Sequential mutants of a two-helix minibinder against ubiquitin-related modifier 1

The target is ubiquitin-related modifier 1 from Fungi.
Target sequence: MGSHMTGENGQLALLDITVEFTGGLEMLFSNQRKHKISLPSLDITGAPSNIAYLIKYLCQNLMKDERKELFVLDDSVRPGILVLINDADWELEGEEQYRIQQNDNILFVSTLHGG
Starting binder sequence: PNETPAQMEERERREDERLQRRAVLVVPVLIEKSKYDGVSLAEMRYRVMKFLFKFPAFMAARAERNARARQ

Computed backbone of the complex, before any changes:
């Protein structure tokens, strides 16, 4: 029996999502695999928040390590990082352009070190 | 924009090979995630099969193998 979310937001729409890091990426994020995040539903330009915005948000608000290049290259995940959106490869969901939905689960996995 | 039938077949073959290489990377991650989540074996299979069914090349190849195996 799955949970059913019935509430409507009454202010700035916040997306309650889970972000996970594995393959060593968790070291950049407090050595913690799973993070519960309340992400703004709109980015700074007023467009719906997508994975591109989430990546910037994670670097600005969650990353506790200065080695940003182990996660991001030129505003996208570096080569060798896999992204799963609700257990689906993000290539099937639109990659950086996927519009994030309430209760989404986003997994980032570094595969270059033993994949 | 319109390509020849031969060019289309070659593009589709290359896309199939890329998608197969992608699955080699993604399926183990789905299995590890499923183990971390503690879901049932049935749910893990569902997650893997859902990924595989979304690739047109995987679905087409599976359909052809299934038709052959039923002989």
């Amino acid at each position: 029996m799955g949970s059913h979310m019935t509430g409507e937001n009454g202010q700035l729409a916040l997306l309650d999502i889970t972000v996970e890091f594995t393959g060593g990426l968790e070291m950049l994020f407090s050595n913690q695999r799973k993070h519960k995040i309340s992400l703004p539903s709109l980015d700074i330009t007023g467009a719906p928040s997508n994975i591109a915005y989430l990546i910037k948000y994670l670097c600005q608000n969650l990353m506790k390590d200065e080695r940003k290049e182990l996660f991001v290259l030129d505003d996208s995940v570096r080569p060798g990082i896999l992204v799963l959106i609700n257990d689906a490869d993000w290539e099937l969901e639109g990659e950086e352009q996927y519009r994030i939905q309430q209760n989404d689960n986003i997994l980032f996995v570094s595969t270059l070190h033993g994949g | 924009p319109n390509e020849t039938p031969a060019q289309m077949e070659e593009r589709e073959r290359r896309e199939d090979e890329r998608l197969q290489r992608r699955a080699v990377l993604v399926v183990p991650v789905l299995i590890e995630k499923s183990k971390y989540d503690g879901v049932s074996l049935a749910e893990m299979r569902y997650r893997v099969m859902k990924f595989l069914f979304k690739f047109p090349a995987f679905m087409a190849a599976r359909a052809e193998r299934n038709a052959r195996a039923r002989q």
The structures are computed models, and how well each design binds is likewise a computational estimate drawn from its predicted interface; none of it has been measured.

The K33W mutant is a far poorer predicted binder than the starting design, which stays the running best. Binder K33 sits on helix 1, where it forms salt bridges with target E20 and D87 and lies against E20 and L107. The model gives no reliable placement for W33, so its new contacts cannot be read. A likely reason for the loss is charge: tryptophan is large and neutral, and cannot pair with two acids.

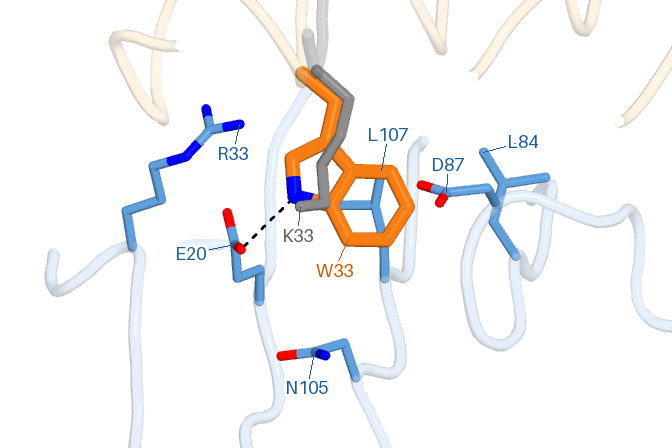
Close-up of K33W, with the old side chain in gray, the new one in orange and target residues, including E20, D87 and L107, in blue. In every panel, a dashed line is a polar contact in that particular model; the text goes by what most predictions agree on, which may be fewer bonds.

The L30Y mutant, also made from the starting design, is a far poorer predicted binder, and the mutation is dropped. Binder L30, on helix 1, is a greasy side chain resting on target L84 and the carbon portion of D87. The position of Y30 is too uncertain to interpret. Tyrosine is bulkier and carries a polar hydroxyl, which may suit this leucine-sized contact badly.

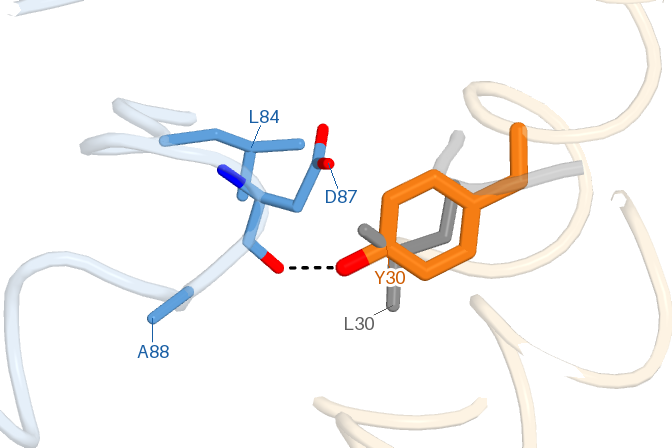
Close-up of L30Y with target residues L84, D87 and A88.

With P28L, the mutant is a better predicted binder than the starting design and becomes the running best. Residue 28 lies within binder helix 1 and has no steady contact with the target either before or after the change. The effect is therefore probably indirect: proline fits poorly inside a helix, whereas leucine fits well. Elsewhere, binder V26 now packs against target L84 and binder D37 pairs with target K34, while binder F51 loses its contact with target D89.

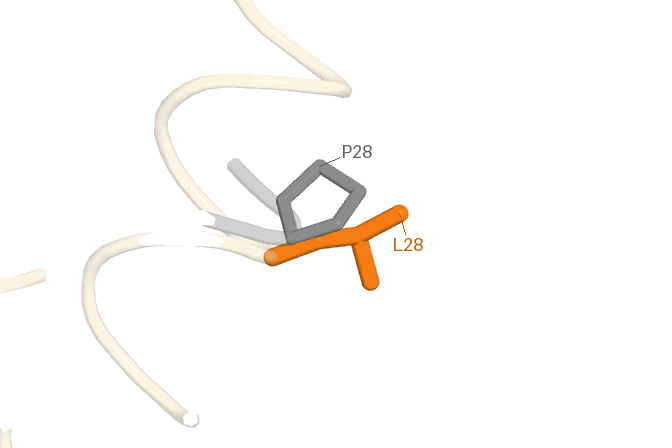
Close-up of P28L, where no target residue is close enough to be drawn.

Three mutations, R22S, K33R and F51I, are added together to the P28L design, and the result is a far poorer predicted binder. The running best is unchanged. In it, binder R22 pairs with target D89 and E91 and also covers L82; K33 pairs with E20 and D87; and F51, on helix 2, packs on A88 and L92. None of the three replacements is placed with confidence. Serine is short and uncharged, so losing the R22 salt bridges may contribute, but the mutations cannot be separated here.

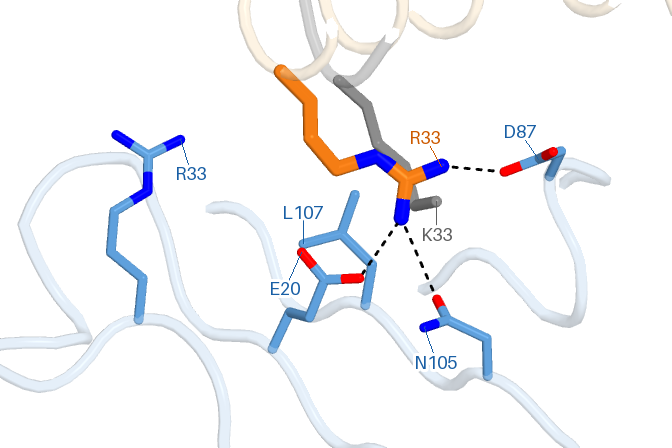
Close-up of K33R with target residues including E20, D87 and L107.

The mutant combining Q20P, L25D and K50R is a poorer predicted binder than the running best, which is kept. Binder residue 20 touches nothing on the target in either form. At position 25, both leucine and aspartate make only slight contact with target L82, while R50 reaches D87 as well as N86, though weakly. Proline within helix 1 and a charge beside a leucine are both plausible liabilities, and the contacts do not say which matters more.

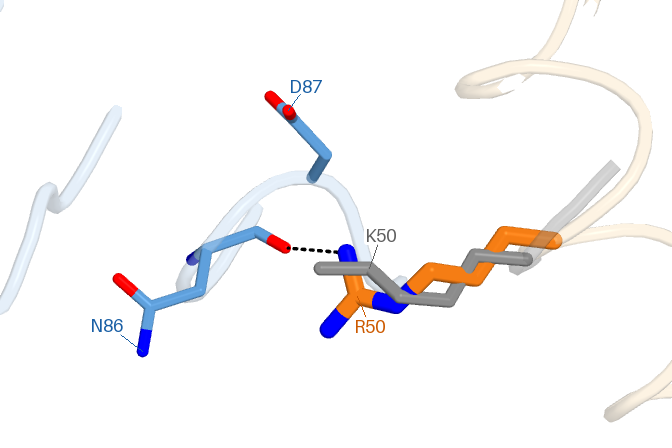
Close-up of K50R with target residues N86 and D87.

Y36V, K50E and F51L together give a far poorer predicted binder, and the running best stands. Binder Y36 packs on target R33 and K34, but V36 keeps only R33. F51 loses its firm packing on A88 and L92, with L51 making only loose contacts in that area. E50 no longer meets N86 at all. The smaller side chains probably cover less of the target, although the share of each mutation is unknown.

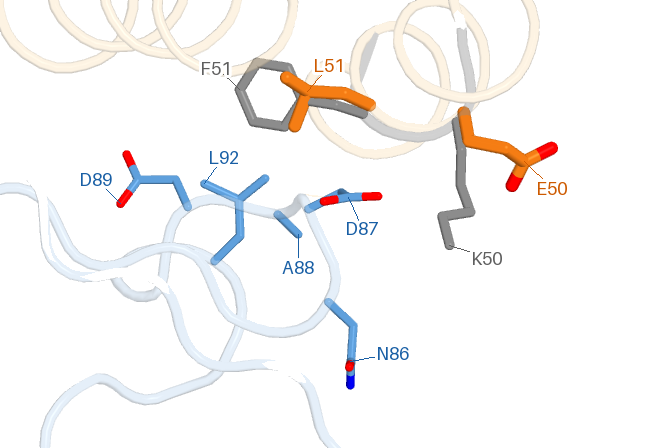
Close-up of F51L and K50E with target residues including D87, A88 and L92.

K50R on its own is about as good a predicted binder as the running best, so it is not carried forward. Binder K50, on helix 2, only grazes target N86, whereas R50 forms a salt bridge with D87. At the same time, binder R47 stops packing on D87. One arginine may simply be taking over part of the other's role, leaving little net gain. The result also suggests that K50R was not the main problem when it was combined with Q20P and L25D.

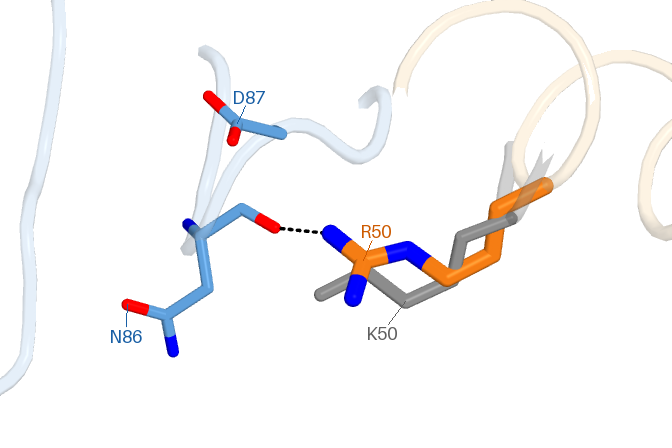
Close-up of K50R with target residues N86 and D87.

Q20H, K50R and P56A together make a far better predicted binder, and this mutant becomes the running best. Residues 20 and 56 have no steady target contact before or after. R50 now hydrogen-bonds to the backbone of target N86, and binder F51 regains packing on D89, while K33 loses its salt bridge with E20. Since K50R alone changes little, the gain probably depends on Q20H, P56A or the combination. Alanine favors a helix more than proline does, which may help at position 56, but the contacts do not settle the matter.

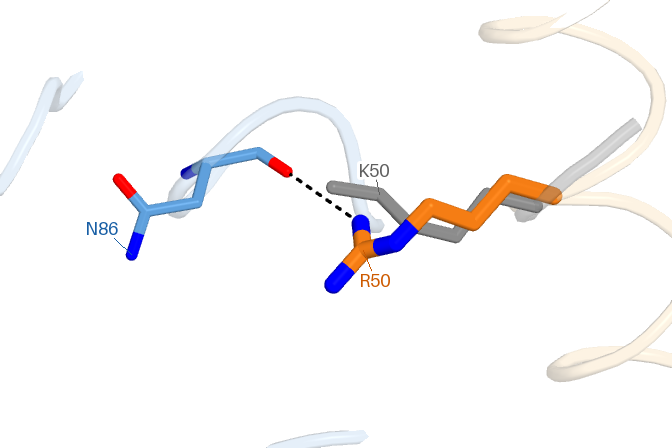
Close-up of K50R with target residue N86.

The R47L mutant is about level with the running best as a predicted binder, and the mutation is not kept. Binder R47, on helix 2, forms a salt bridge with target D87; neutral L47 only brushes it. R50 also loses its hydrogen bond to the N86 backbone, but K33 regains its salt bridge with E20. That recovery may offset the losses, so the R47 charge looks useful but not essential.

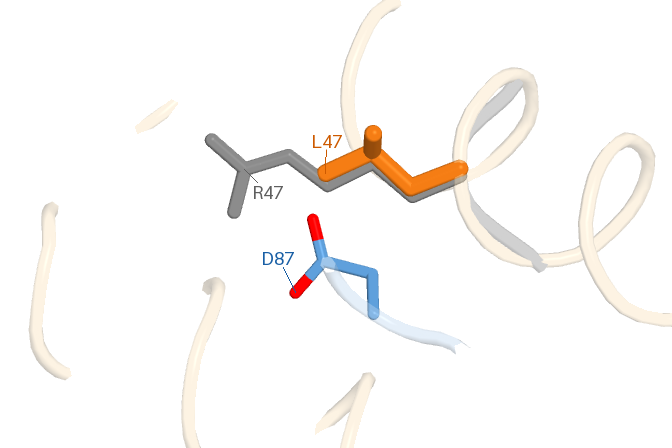
Close-up of R47L with target residue D87.

E32Y, K33F and R50K together produce a far poorer predicted binder, leaving the running best in place. Binder E32 gives up a salt bridge with target R33, and K33 gives up one with D87. F33 packs on T22 and R33 instead, and K50 touches N86 and D87 only lightly. Neither aromatic ring can replace the lost charge pairs, which is a probable cause, though the three effects are not separated.

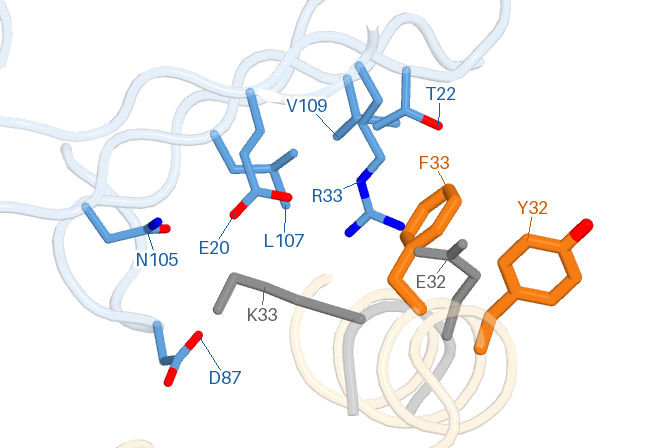
Close-up of K33F and E32Y with target residues including T22, R33 and D87.

The mutant with V26M, D37N and R50K is also a far poorer predicted binder, and the running best does not change. M26 keeps the packing of V26 on target L84 and D89 and adds L82. N37 exchanges a salt bridge with target K34 for a hydrogen bond, and K50 loses contact with the target. The weakened polar contacts may matter more than the added packing, but the size of the drop is not fully explained.

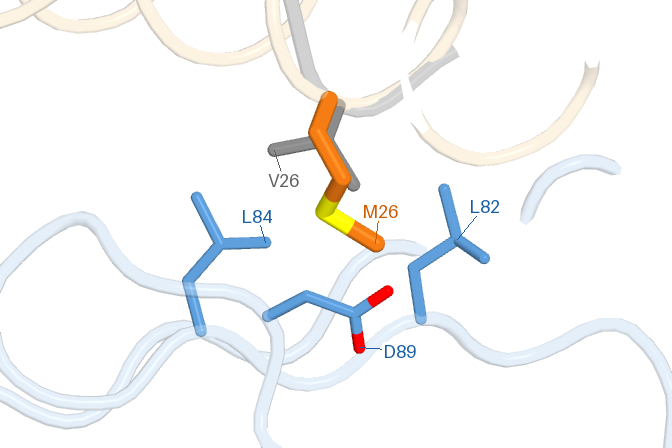
Close-up of V26M with target residues L82, L84 and D89.

With L25Y alone, the mutant is about equal to the running best as a predicted binder and is not adopted. Binder L25, on helix 1, makes only slight contact with target L82, while Y25 packs on both L82 and T111. The larger aromatic ring evidently fits the model, yet its extra contact brings no clear predicted benefit.

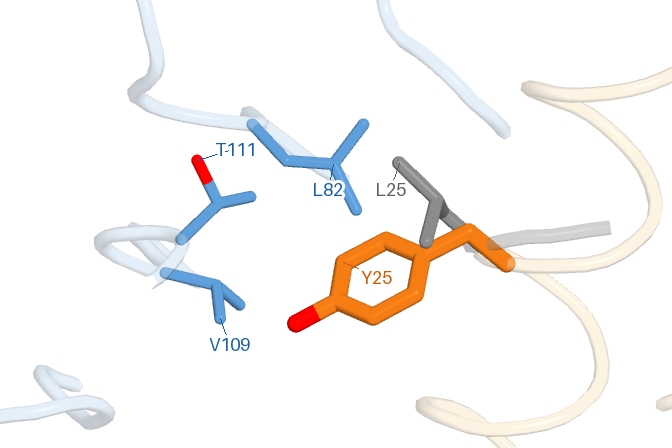
Close-up of L25Y with target residues L82, V109 and T111.

L30F, K33N and F55Y together give a poorer predicted binder, and the running best remains. F30 still packs on target L84 and D87, and Y55, on helix 2, still packs on L92. The clearest direct change is at position 33, where neutral asparagine loses the salt bridge with D87 and only skims T22, R33 and L107. That makes K33N a reasonable suspect, not a proven cause.

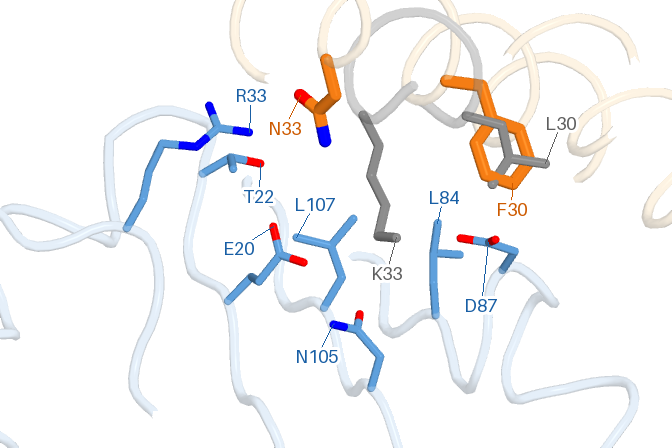
Close-up of K33N and L30F with target residues including L84, D87 and L107.

The D37S, R47E and R50E mutant is a far poorer predicted binder than the running best, which is retained. S37 loses the salt bridge with target K34. E47 places a negative charge near D87, where R47 had paired with it, and E50 no longer reaches N86. Repulsion between like charges probably contributes, since R47L, which removes the charge without reversing it, is about neutral.

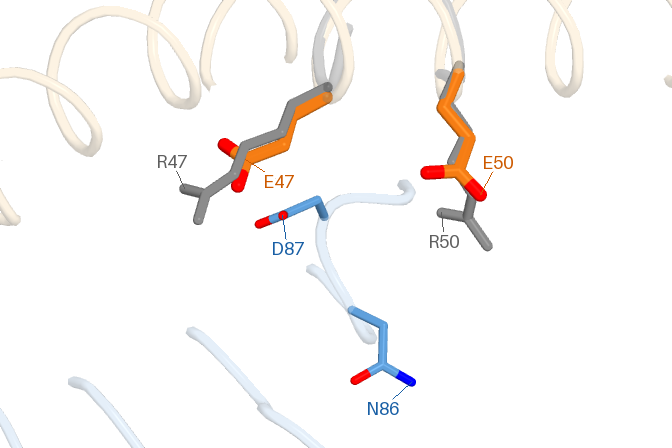
Close-up of R47E and R50E with target residues N86 and D87.

F55M leaves the predicted binder about the same as the running best, so F55 is kept. Both side chains pack on target L92 from helix 2, and K33 regains its salt bridge with E20. Methionine is also large and greasy, which probably explains why this position accepts it.

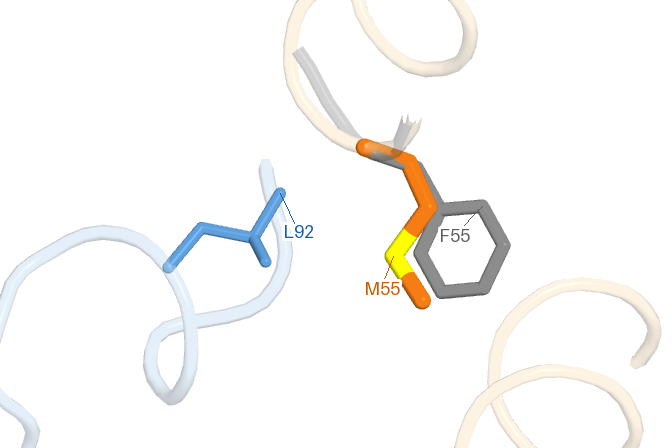
Close-up of F55M with target residue L92.

The R22Y mutant is a far poorer predicted binder, and the running best is unchanged. Y22 keeps the packing on target L82 but loses both the salt bridges and the packing at D89 and E91. With this mutation tested alone, the lost positive charge is the likeliest reason, even though K33 regains its pairing with E20.

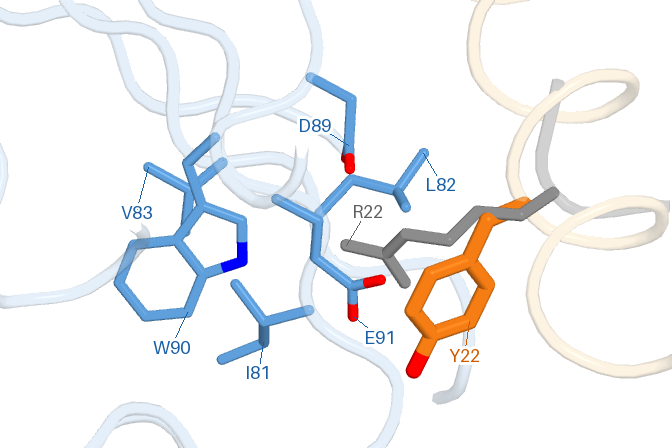
Close-up of R22Y with target residues including L82, D89 and E91.

The overall best is therefore the mutant carrying P28L, Q20H, K50R and P56A, a far better predicted binder than the starting design.
Final binder sequence: PNETPAQMEERERREDERLHRRAVLVVLVLIEKSKYDGVSLAEMRYRVMRFLFKFAAFMAARAERNARARQ

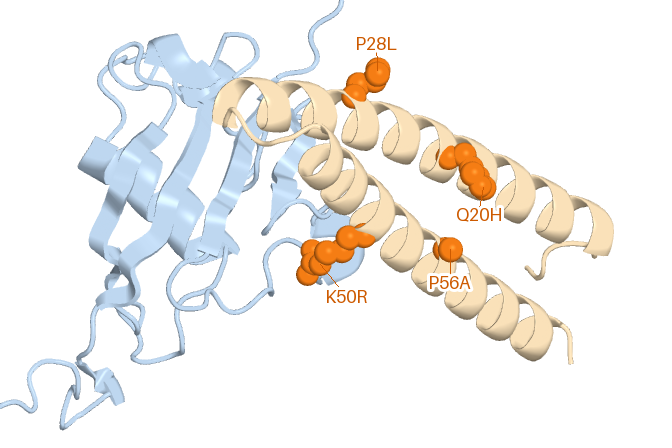
The whole final complex, with the target in pale blue, the binder in pale orange and the side chains that differ from the start as orange spheres.

The predictions favor a binder that sets positive charge against this target's acidic patch and greasy side chains against its leucines. On helix 1, R22 is the clearest requirement: it should stay a long, positively charged residue facing D89 and E91. K33 should stay lysine opposite D87 and E20; tryptophan fails there alone, while arginine, phenylalanine and asparagine were tried only in groups that did worse. L30 suits the area around L84, and tyrosine should be avoided there; phenylalanine remains unresolved.

On helix 2, F51 is best left aromatic, since isoleucine and leucine appear only in failed groups. Position 55 needs a large greasy side chain against L92, and methionine serves about as well as phenylalanine. Positions 47 and 50 face D87 and N86. Leucine is tolerated at 47, and lysine and arginine are near equal at 50 in the one direct comparison, but glutamate is best avoided at both. E32, Y36 and D37 meet the basic residues R33 and K34 and are sensible to keep, although their changes were never tested alone. Away from the contacts, replacing P28 with leucine is favored, while the separate value of Q20H and P56A remains open.